# Minibinder design against a Streptomyces I36 peptidase inhibitor

The target was a Streptomyces protein of peptidase inhibitor family I36, possibly a single domain of it.

Target sequence: MTSKRSKLSRTLAAVAITACSLFSASSTVAAQAGAPAAWECGEWSFCIYSGAGGTGSRLEMRDGVYDLGGVGGGVLDNNVHSVKNISGDAWCLYDYMGYEGLLTRIQDSYTGPISASIGEKVTSVQAC

Starting minibinder, 67 residues: QAKKKRKKRRYYMFPRDDKEFFEEYYEYSKEKGKAIYFRWYDAKTGKEYFVIQVEEEEEEEEEEEEQ

Co-folded model of the target and the binder:
């Protein structure tokens, strides 16, 4: 510690990260190195996430995605568990590619979960 | 096997570090057809990408190779 010895005086604490490097448990990052903050979404965008709570793989869009199966190896196809809509428009989620098979509509300003029975069917999305 | 008039989409991915190539290809793609882009984050690798979706009609020829 610095000679300041403040316990956790807010600078960099034994609690958080700097403290950890002293103890060989530093390798605990195995669980999730590089995870970004939850709910990342650019302004005026619609974002969908594979994980709950705005986590996991993320697609940030301002125009419709015709086939989620074609993006990123299809990680989000049939695998949407949360969404964040700060686009200014409502967005529709569809079961089939090409904007067919409407499952639900996400109102602007919605940030939150999608039921698994719906999100695990989504293959295309577009503003509606 | 008659060719249906289907709109197909192709997806081209560019690592975030290749922003200059992404920008050039995006402008080119807009001239060849309707093209839009998305930002993709892959949690397995922790990497971000620009992804271009290019709309193609089956009767139109595919002028460009995906990159």
């Amino acid at each position: 510690m610095t000679s300041k010895r403040s316990k956790l005086s807010r600078t960099l604490a034994a609690v958080a990260i700097t403290a950890c490097s002293l103890f060989s448990a530093s390798s605990t990052v195995a669980a999730q190195a590089g995870a970004p903050a939850a709910w990342e979404c650019g302004e005026w965008s619609f974002c969908i996430y594979s994980g709950a709570g705005g986590t996991g793989s993320r697609l940030e869009m301002r125009d419709g995605v015709y086939d989620l199966g074609g993006v990123g190896g299809g990680v989000l196809d049939n695998n949407v568990h949360s969404v964040k809509n700060i686009s200014g428009d409502a967005w529709c989620l569809y079961d089939y590619m090409g904007y067919e098979g409407l499952l639900t509509r996400i109102q602007d300003s919605y940030t939150g979960p999608i039921s698994a029975s719906i999100g695990e069917k989504v293959t295309s999305v577009q503003a509606c | 096997q008659a060719k249906k008039k289907r709109k197909k989409r192709r997806y081209y991915m560019f690592p975030r570090d290749d922003k200059e190539f992404f920008e050039e290809y995006y402008e080119y793609s807009k001239e060849k057809g309707k093209a839009i882009y998305f930002r993709w984050y892959d949690a397995k690798t922790g990497k971000e990408y620009f992804v271009i979706q290019v709309e193609e009609e089956e009767e139109e020829e595919e002028e460009e190779e995906e990159q």

The site comprised a target strand (R58 to M61), the loops on either side (G56, S57 and D63 to D67), and a stretch from G70 to L76, with P36 nearby. The binder faced it with three strands. Its second strand paired with the target's through backbone hydrogen bonds, from binder R39 to target E60 and from binder Y41 to target R58.

All structures and binding outcomes here were computed, with no affinity measurements behind them. Each mutant was made from, and compared with, the best design up to that point, called the template.

## 1. Y41W + A43L + Q53Y

Placed in the starting template, Y41W + A43L + Q53Y appeared highly unfavorable to predicted binding. The mutant could not be positioned reliably, so its contacts were unknown. In the template, Y41 lay against target P36 and R58, loop residue A43 sat by target G56 and S57, and Q53 hydrogen-bonded to the backbone of target G64 and Y66. All three replacements were bulkier, so crowding was plausible, though no single one could be blamed. The template was kept.

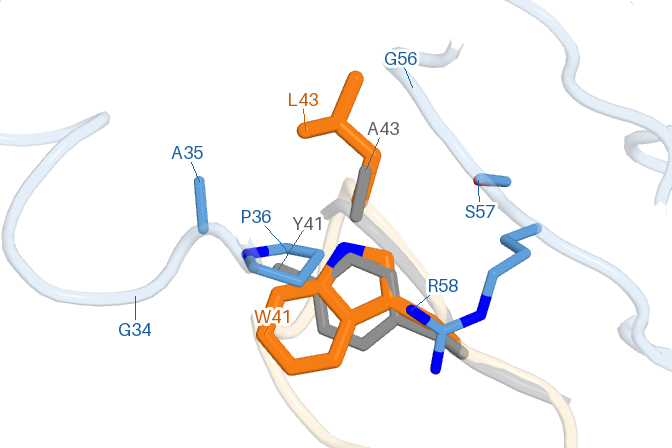
Y41W and A43L near target P36, G56, S57 and R58, with old side chains in gray, new ones in orange and target residues in blue. Throughout, dashed lines are the polar contacts of just the one model drawn; a bond that most other predictions lack is treated as absent in the text.

## 2. R39V + Y41D

R39V + Y41D made the binder a worse partner for the target in the prediction. Both second-strand positions kept their backbone hydrogen bonds, but the pose moved. D41 formed a salt bridge with target R58, yet lost the tyrosine's contacts with target G34 and P36 and came close to the like-charged target E40. Repulsion and the missing ring may have outweighed the new charge pair, although V39 could also have contributed. Neither mutation was retained.

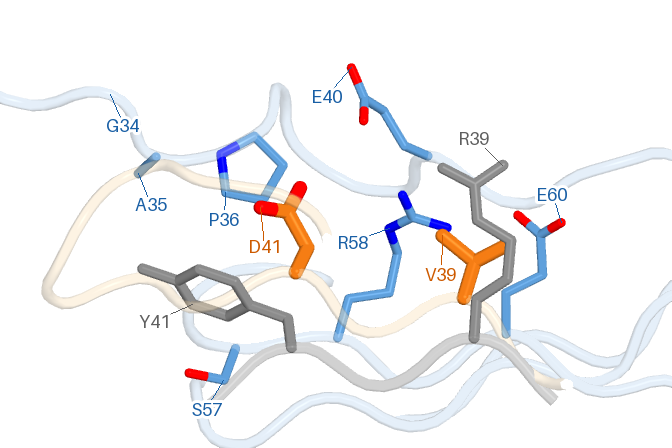
R39V and Y41D with target P36, E40, R58 and E60.

## 3. M13E + R16K + I36T

Following M13E + R16K + I36T, the binder was predicted to hold the target more tightly. On the first strand, M13 had merely rested against target G72, whereas E13 hydrogen-bonded to its backbone. On the second, T36 touched target D63 as isoleucine had, and loop position 16 had no lasting target contact in either form.

Polar side chains plausibly suited an exposed backbone and an aspartate better than hydrophobic ones, but their effects were not separated. The gain came even though binder W40 lost contact with target S57, R58 and L76. This mutant became the template.

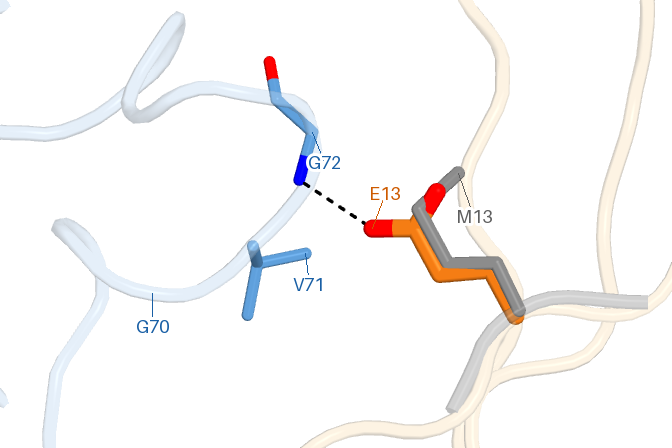
M13E beside target G70, V71 and G72.

## 4. T36W + R39F + A43Q

The computed consequence of T36W + R39F + A43Q was greatly weakened binding. W36 still met target D63, F39 kept the backbone pairing with target E60, and Q43 lay along target G56 and S57. The salt bridge that R39 made to E60 in this template disappeared, and the binder shifted. Two new aromatic rings beside acidic residues may have been a poor match, but the contacts did not single out a cause. The template stood.

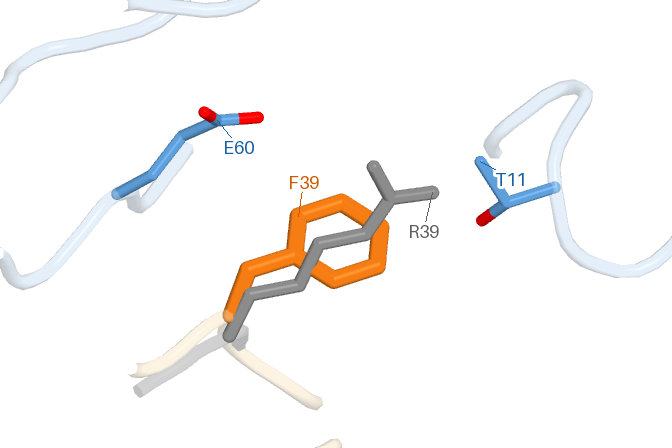
R39F with target T11 and E60, with the previous binder superimposed on the mutant's pose.

## 5. R39L + W40L

The R39L + W40L mutant probably bound more strongly, according to the modelling. L39 gave up the salt bridge to target E60 while keeping the backbone hydrogen bond and side-chain contact. W40 had reached target L59, G72 and V75, whereas L40 touched only L59.

The salt bridge was therefore dispensable here, and its loss alone was unlikely to explain mutant 4. A smaller hydrophobic residue at 40 may have let the paired strands settle together, but the shrinking contacts did not themselves explain the gain. Both leucines were carried forward.

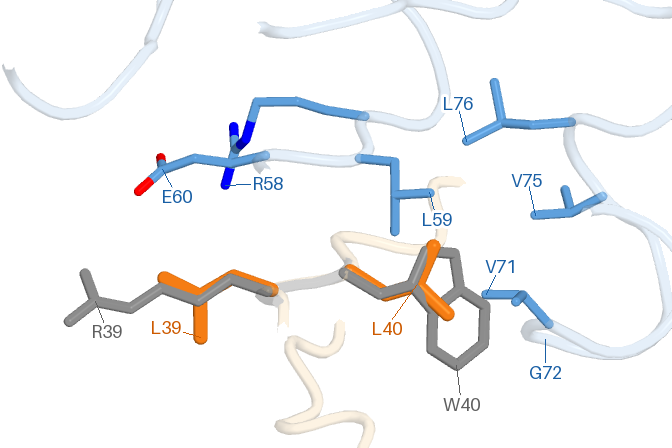
R39L and W40L with target L59, E60, G72 and V75.

## 6. Y11F + L40Y + Y41F

In the template, Y11F + L40Y + Y41F seemed unfavorable to modelled binding. F11 stayed against target G70 and V71 but, lacking a hydroxyl, lost the hydrogen bond to the backbone of target D67. Y40 reached beyond target L59 to V71, G72 and V75, while F41 remained on target P36 and R58. The pose shifted, and binder V51 lost its contact with target V71. The missing hydrogen bond and the larger residue at 40 were both reasonable suspects. The template was unchanged.

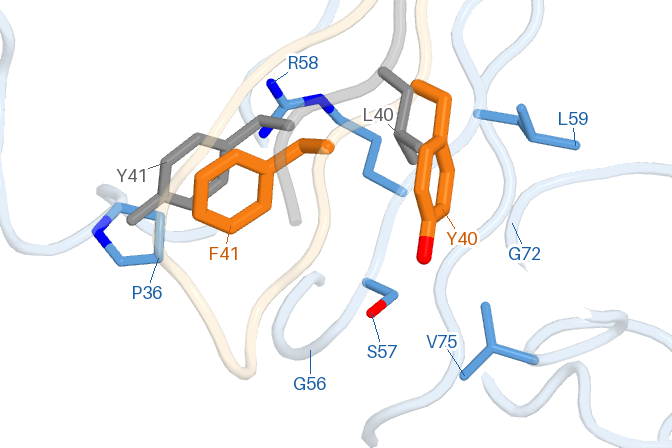
L40Y and Y41F with target P36, R58, L59, G72 and V75, with the previous binder superimposed on the mutant's pose.

## 7. A2S + Y41F

With A2S + Y41F, the binder was predicted to bind about as well as before. Loop position 2 made no stable target contact. F41 lost a contact with target G56 but preserved those with P36 and R58, including the backbone hydrogen bond. The hydroxyl at 41 thus appeared unnecessary, which pointed to positions 11 and 40 as the likelier problems in mutant 6. The mutations were not adopted.

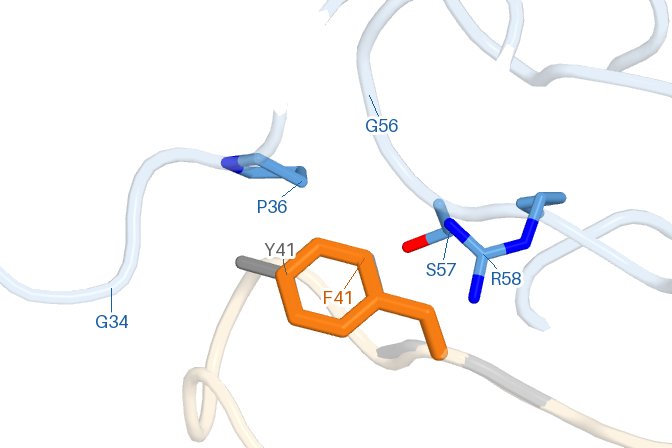
Y41F with target P36, G56, S57 and R58.

## 8. T36A + V51F + Q53N

After T36A + V51F + Q53N, the binder was expected to bind far less tightly. No trustworthy complex emerged. In the template, T36 touched target D63, and on the third strand V51 met target V71 while Q53 hydrogen-bonded to the backbone of target G64 and Y66. Asparagine has the same amide as glutamine on a shorter arm and may have fallen short, while phenylalanine may have overfilled the valine's space. The template remained in place.

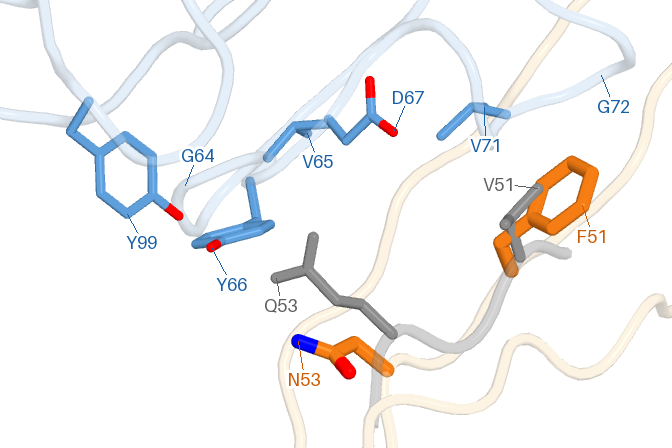
V51F and Q53N with target G64, V65, Y66 and V71.

## 9. F38E + E48I

The predicted result of F38E + E48I was severely weakened binding. The model gave no dependable binding arrangement. F38 had covered a hydrophobic patch of target L59, M61 and V65, where a carboxylate would be costly to bury. E48, on the third strand, had formed a salt bridge with target R58 that isoleucine could not make. Either loss might have been damaging, and both mutations were dropped.

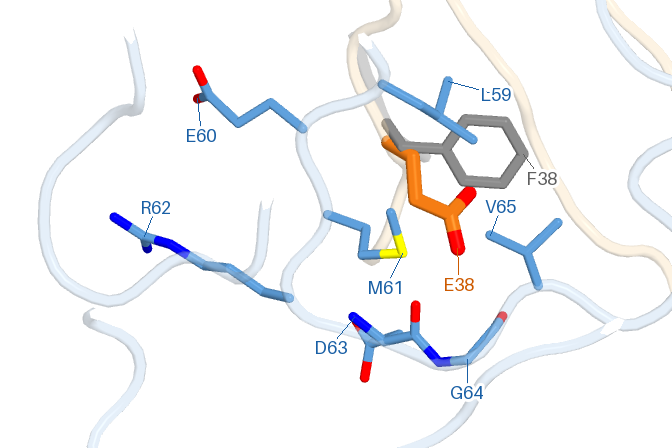
F38E near target L59, M61 and V65, with the mutant superimposed on the template's pose.

## 10. Y11P + L40M + Y41R

The Y11P + L40M + Y41R mutant probably bound much less strongly, by prediction. Its placement was too uncertain to read contacts from. Proline tends to disrupt strands and could replace neither the ring nor the hydroxyl of Y11 at target D67, G70 and V71. R41 would have put a positive charge beside target R58. Those changes obscured any effect of methionine next to target L59. The template was retained.

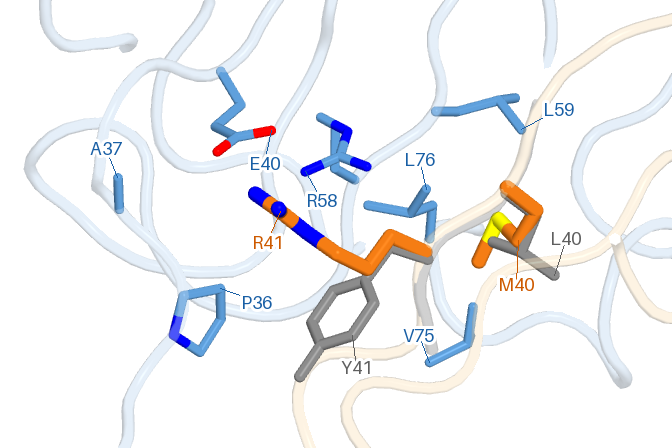
L40M and Y41R near target P36, E40, R58 and L59, with the mutant superimposed on the template's pose.

## 11. R9V + D17E + A43E

Introduced into the template, R9V + D17E + A43E appeared favorable to computed binding. V9 kept the first strand's contact with target Y66, and E43 kept the contact with target G56 and the backbone hydrogen bond to S57. Loop position 17 had no persistent target contact. Binder Y11 gained a hydrogen bond to the backbone of target Y66.

Valine favors strands and may have helped seat nearby Y11, although none of the mutations was tested alone. This mutant became the new template.

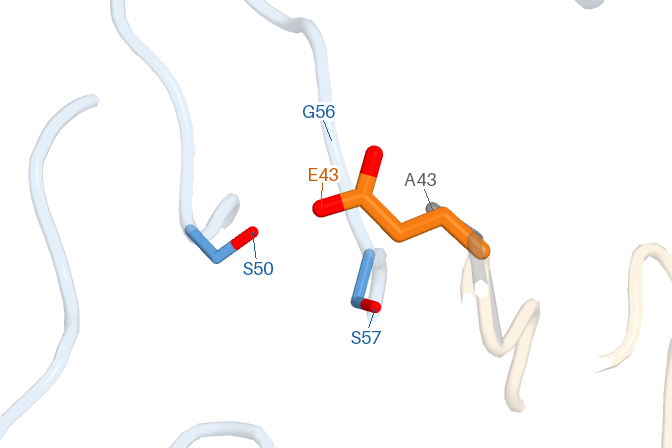
A43E with target S50, G56 and S57.

## 12. V9W + F38W

V9W + F38W made the binder a much poorer partner in the modelling. W9 still touched target Y66. W38 spread from the hydrophobic patch to target E60 and V71 and hydrogen-bonded to the backbone of target D63, but lost contact with G64. Binder Y11 also stopped resting against target D67. The larger rings may have disturbed a close fit despite their added contacts. The template was kept.

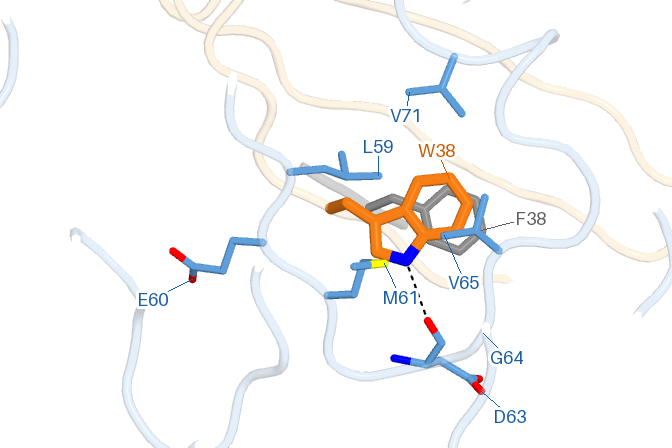
F38W with target L59, M61, D63, V65 and V71, with the previous binder superimposed on the mutant's pose.

## 13. K5L + E24K + Y41F

Following K5L + E24K + Y41F, the binder was expected to bind about as tightly as the template. Neither loop position 5 nor helix position 24 engaged the target consistently. F41 lost contact with target P36 but still lay against R58 and paired with its backbone, again suggesting that either ring would serve. None of the mutations was carried forward.

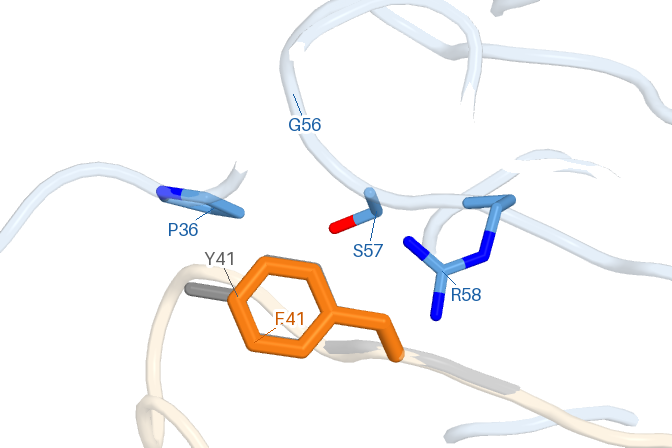
Y41F beside target P36, G56, S57 and R58.

## 14. Y11W + F38Y + L40W

The modelled effect of Y11W + F38Y + L40W was sharply weakened binding. W11 touched target V65, G70 and V71 but lost the hydrogen bonds to the backbone of target Y66 and D67. Y38 kept the phenylalanine's contacts and added a hydrogen bond to the backbone of target G64. W40 extended from target L59 to V71 and G72. As in mutant 6, losing Y11 and enlarging residue 40 came together, so neither could be blamed alone. The template stood.

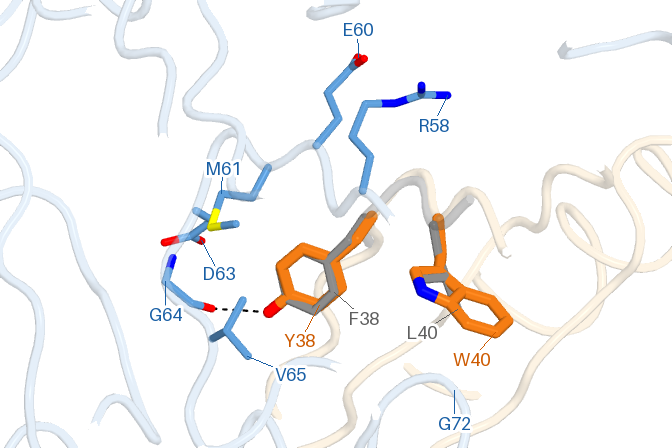
F38Y and L40W with target M61, G64, V65 and G72.

## 15. K7R + V9R + Y11K

The K7R + V9R + Y11K mutant was predicted to bind far less strongly. Loop residue K7 had only grazed target Y66, and R7 made no regular contact. R9 still lay against Y66. K11 reached target G70 and V71 but lost the tyrosine's hydrogen bonds to target Y66 and D67. A flexible lysine was plausibly a poor substitute for that ring and hydroxyl, though restoring R9 may also have undone part of the gain in mutant 11. The template was unchanged.

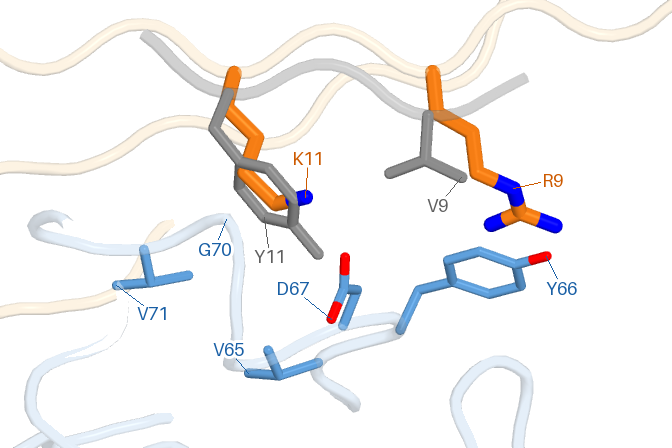
V9R and Y11K with target Y66, D67, G70 and V71.

## 16. Y41F + E63G

In the template, Y41F + E63G seemed inconsequential for predicted binding. F41 again left target P36 while keeping its contact and backbone pairing with target R58. Binder loop position 63 had no sustained contact with the target. The result agreed with mutants 7 and 13, and the template was kept.

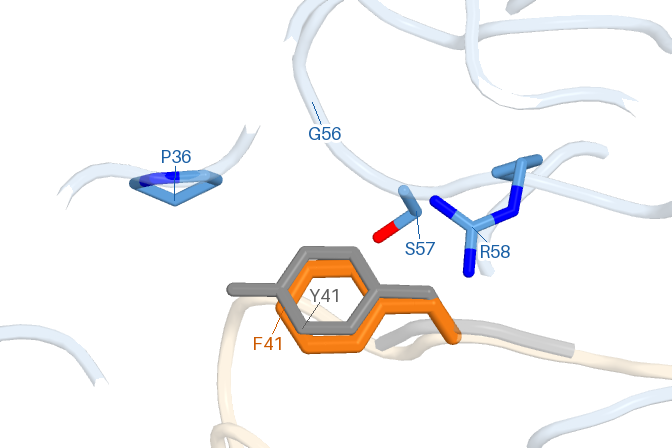
Y41F with target P36, G56, S57 and R58 around it.

## The best design and what the target favored

Mutant 11 was the best overall, with a confidently modelled interface and far better predicted binding than the start. It carried R9V + M13E + R16K + D17E + I36T + R39L + W40L + A43E.

Final sequence: QAKKKRKKVRYYEFPKEDKEFFEEYYEYSKEKGKATYFLLYDEKTGKEYFVIQVEEEEEEEEEEEEQ

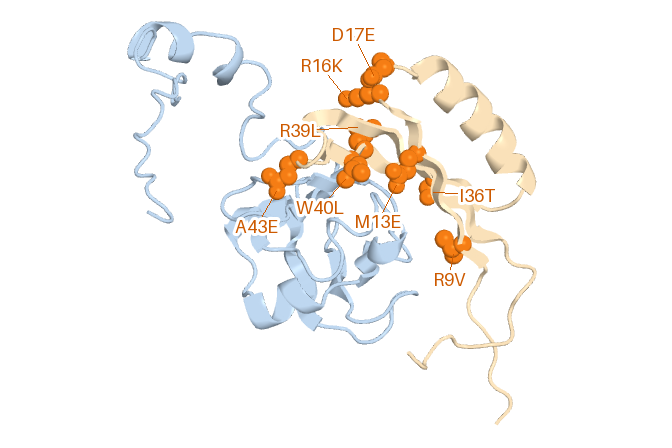
The final complex, with the target in pale blue, the binder in pale orange and side chains that differ from the start as orange spheres.

The predictions favored a binder strand paired with target R58 and E60 through the backbones of residues 41 and 39. Along it, they favored F38 on the hydrophobic patch of target L59, M61 and V65, leucines at 39 and 40, and tyrosine or phenylalanine at 41. Small, polar T36 sat by target D63, and E43 kept the backbone bond to target S57.

On the first strand, Y11 offered a ring for target G70 and V71 and a hydroxyl for the backbone of Y66 and D67, and every mutant that replaced it fared worse. Its favored neighbors were compact V9, against target Y66, and E13, hydrogen-bonded to target G72. On the third strand, the best design kept E48 for target R58, V51 for target V71 and Q53 for the backbone of target G64 and Y66.

Because mutations came in groups, most of these preferences were inferences. The predictions argued against charges at 38 or 41, larger rings at 9, 36 or 38, and aromatic residues in place of the leucines at 39 and 40. Bulk that merely added contacts repeatedly accompanied weaker predicted binding.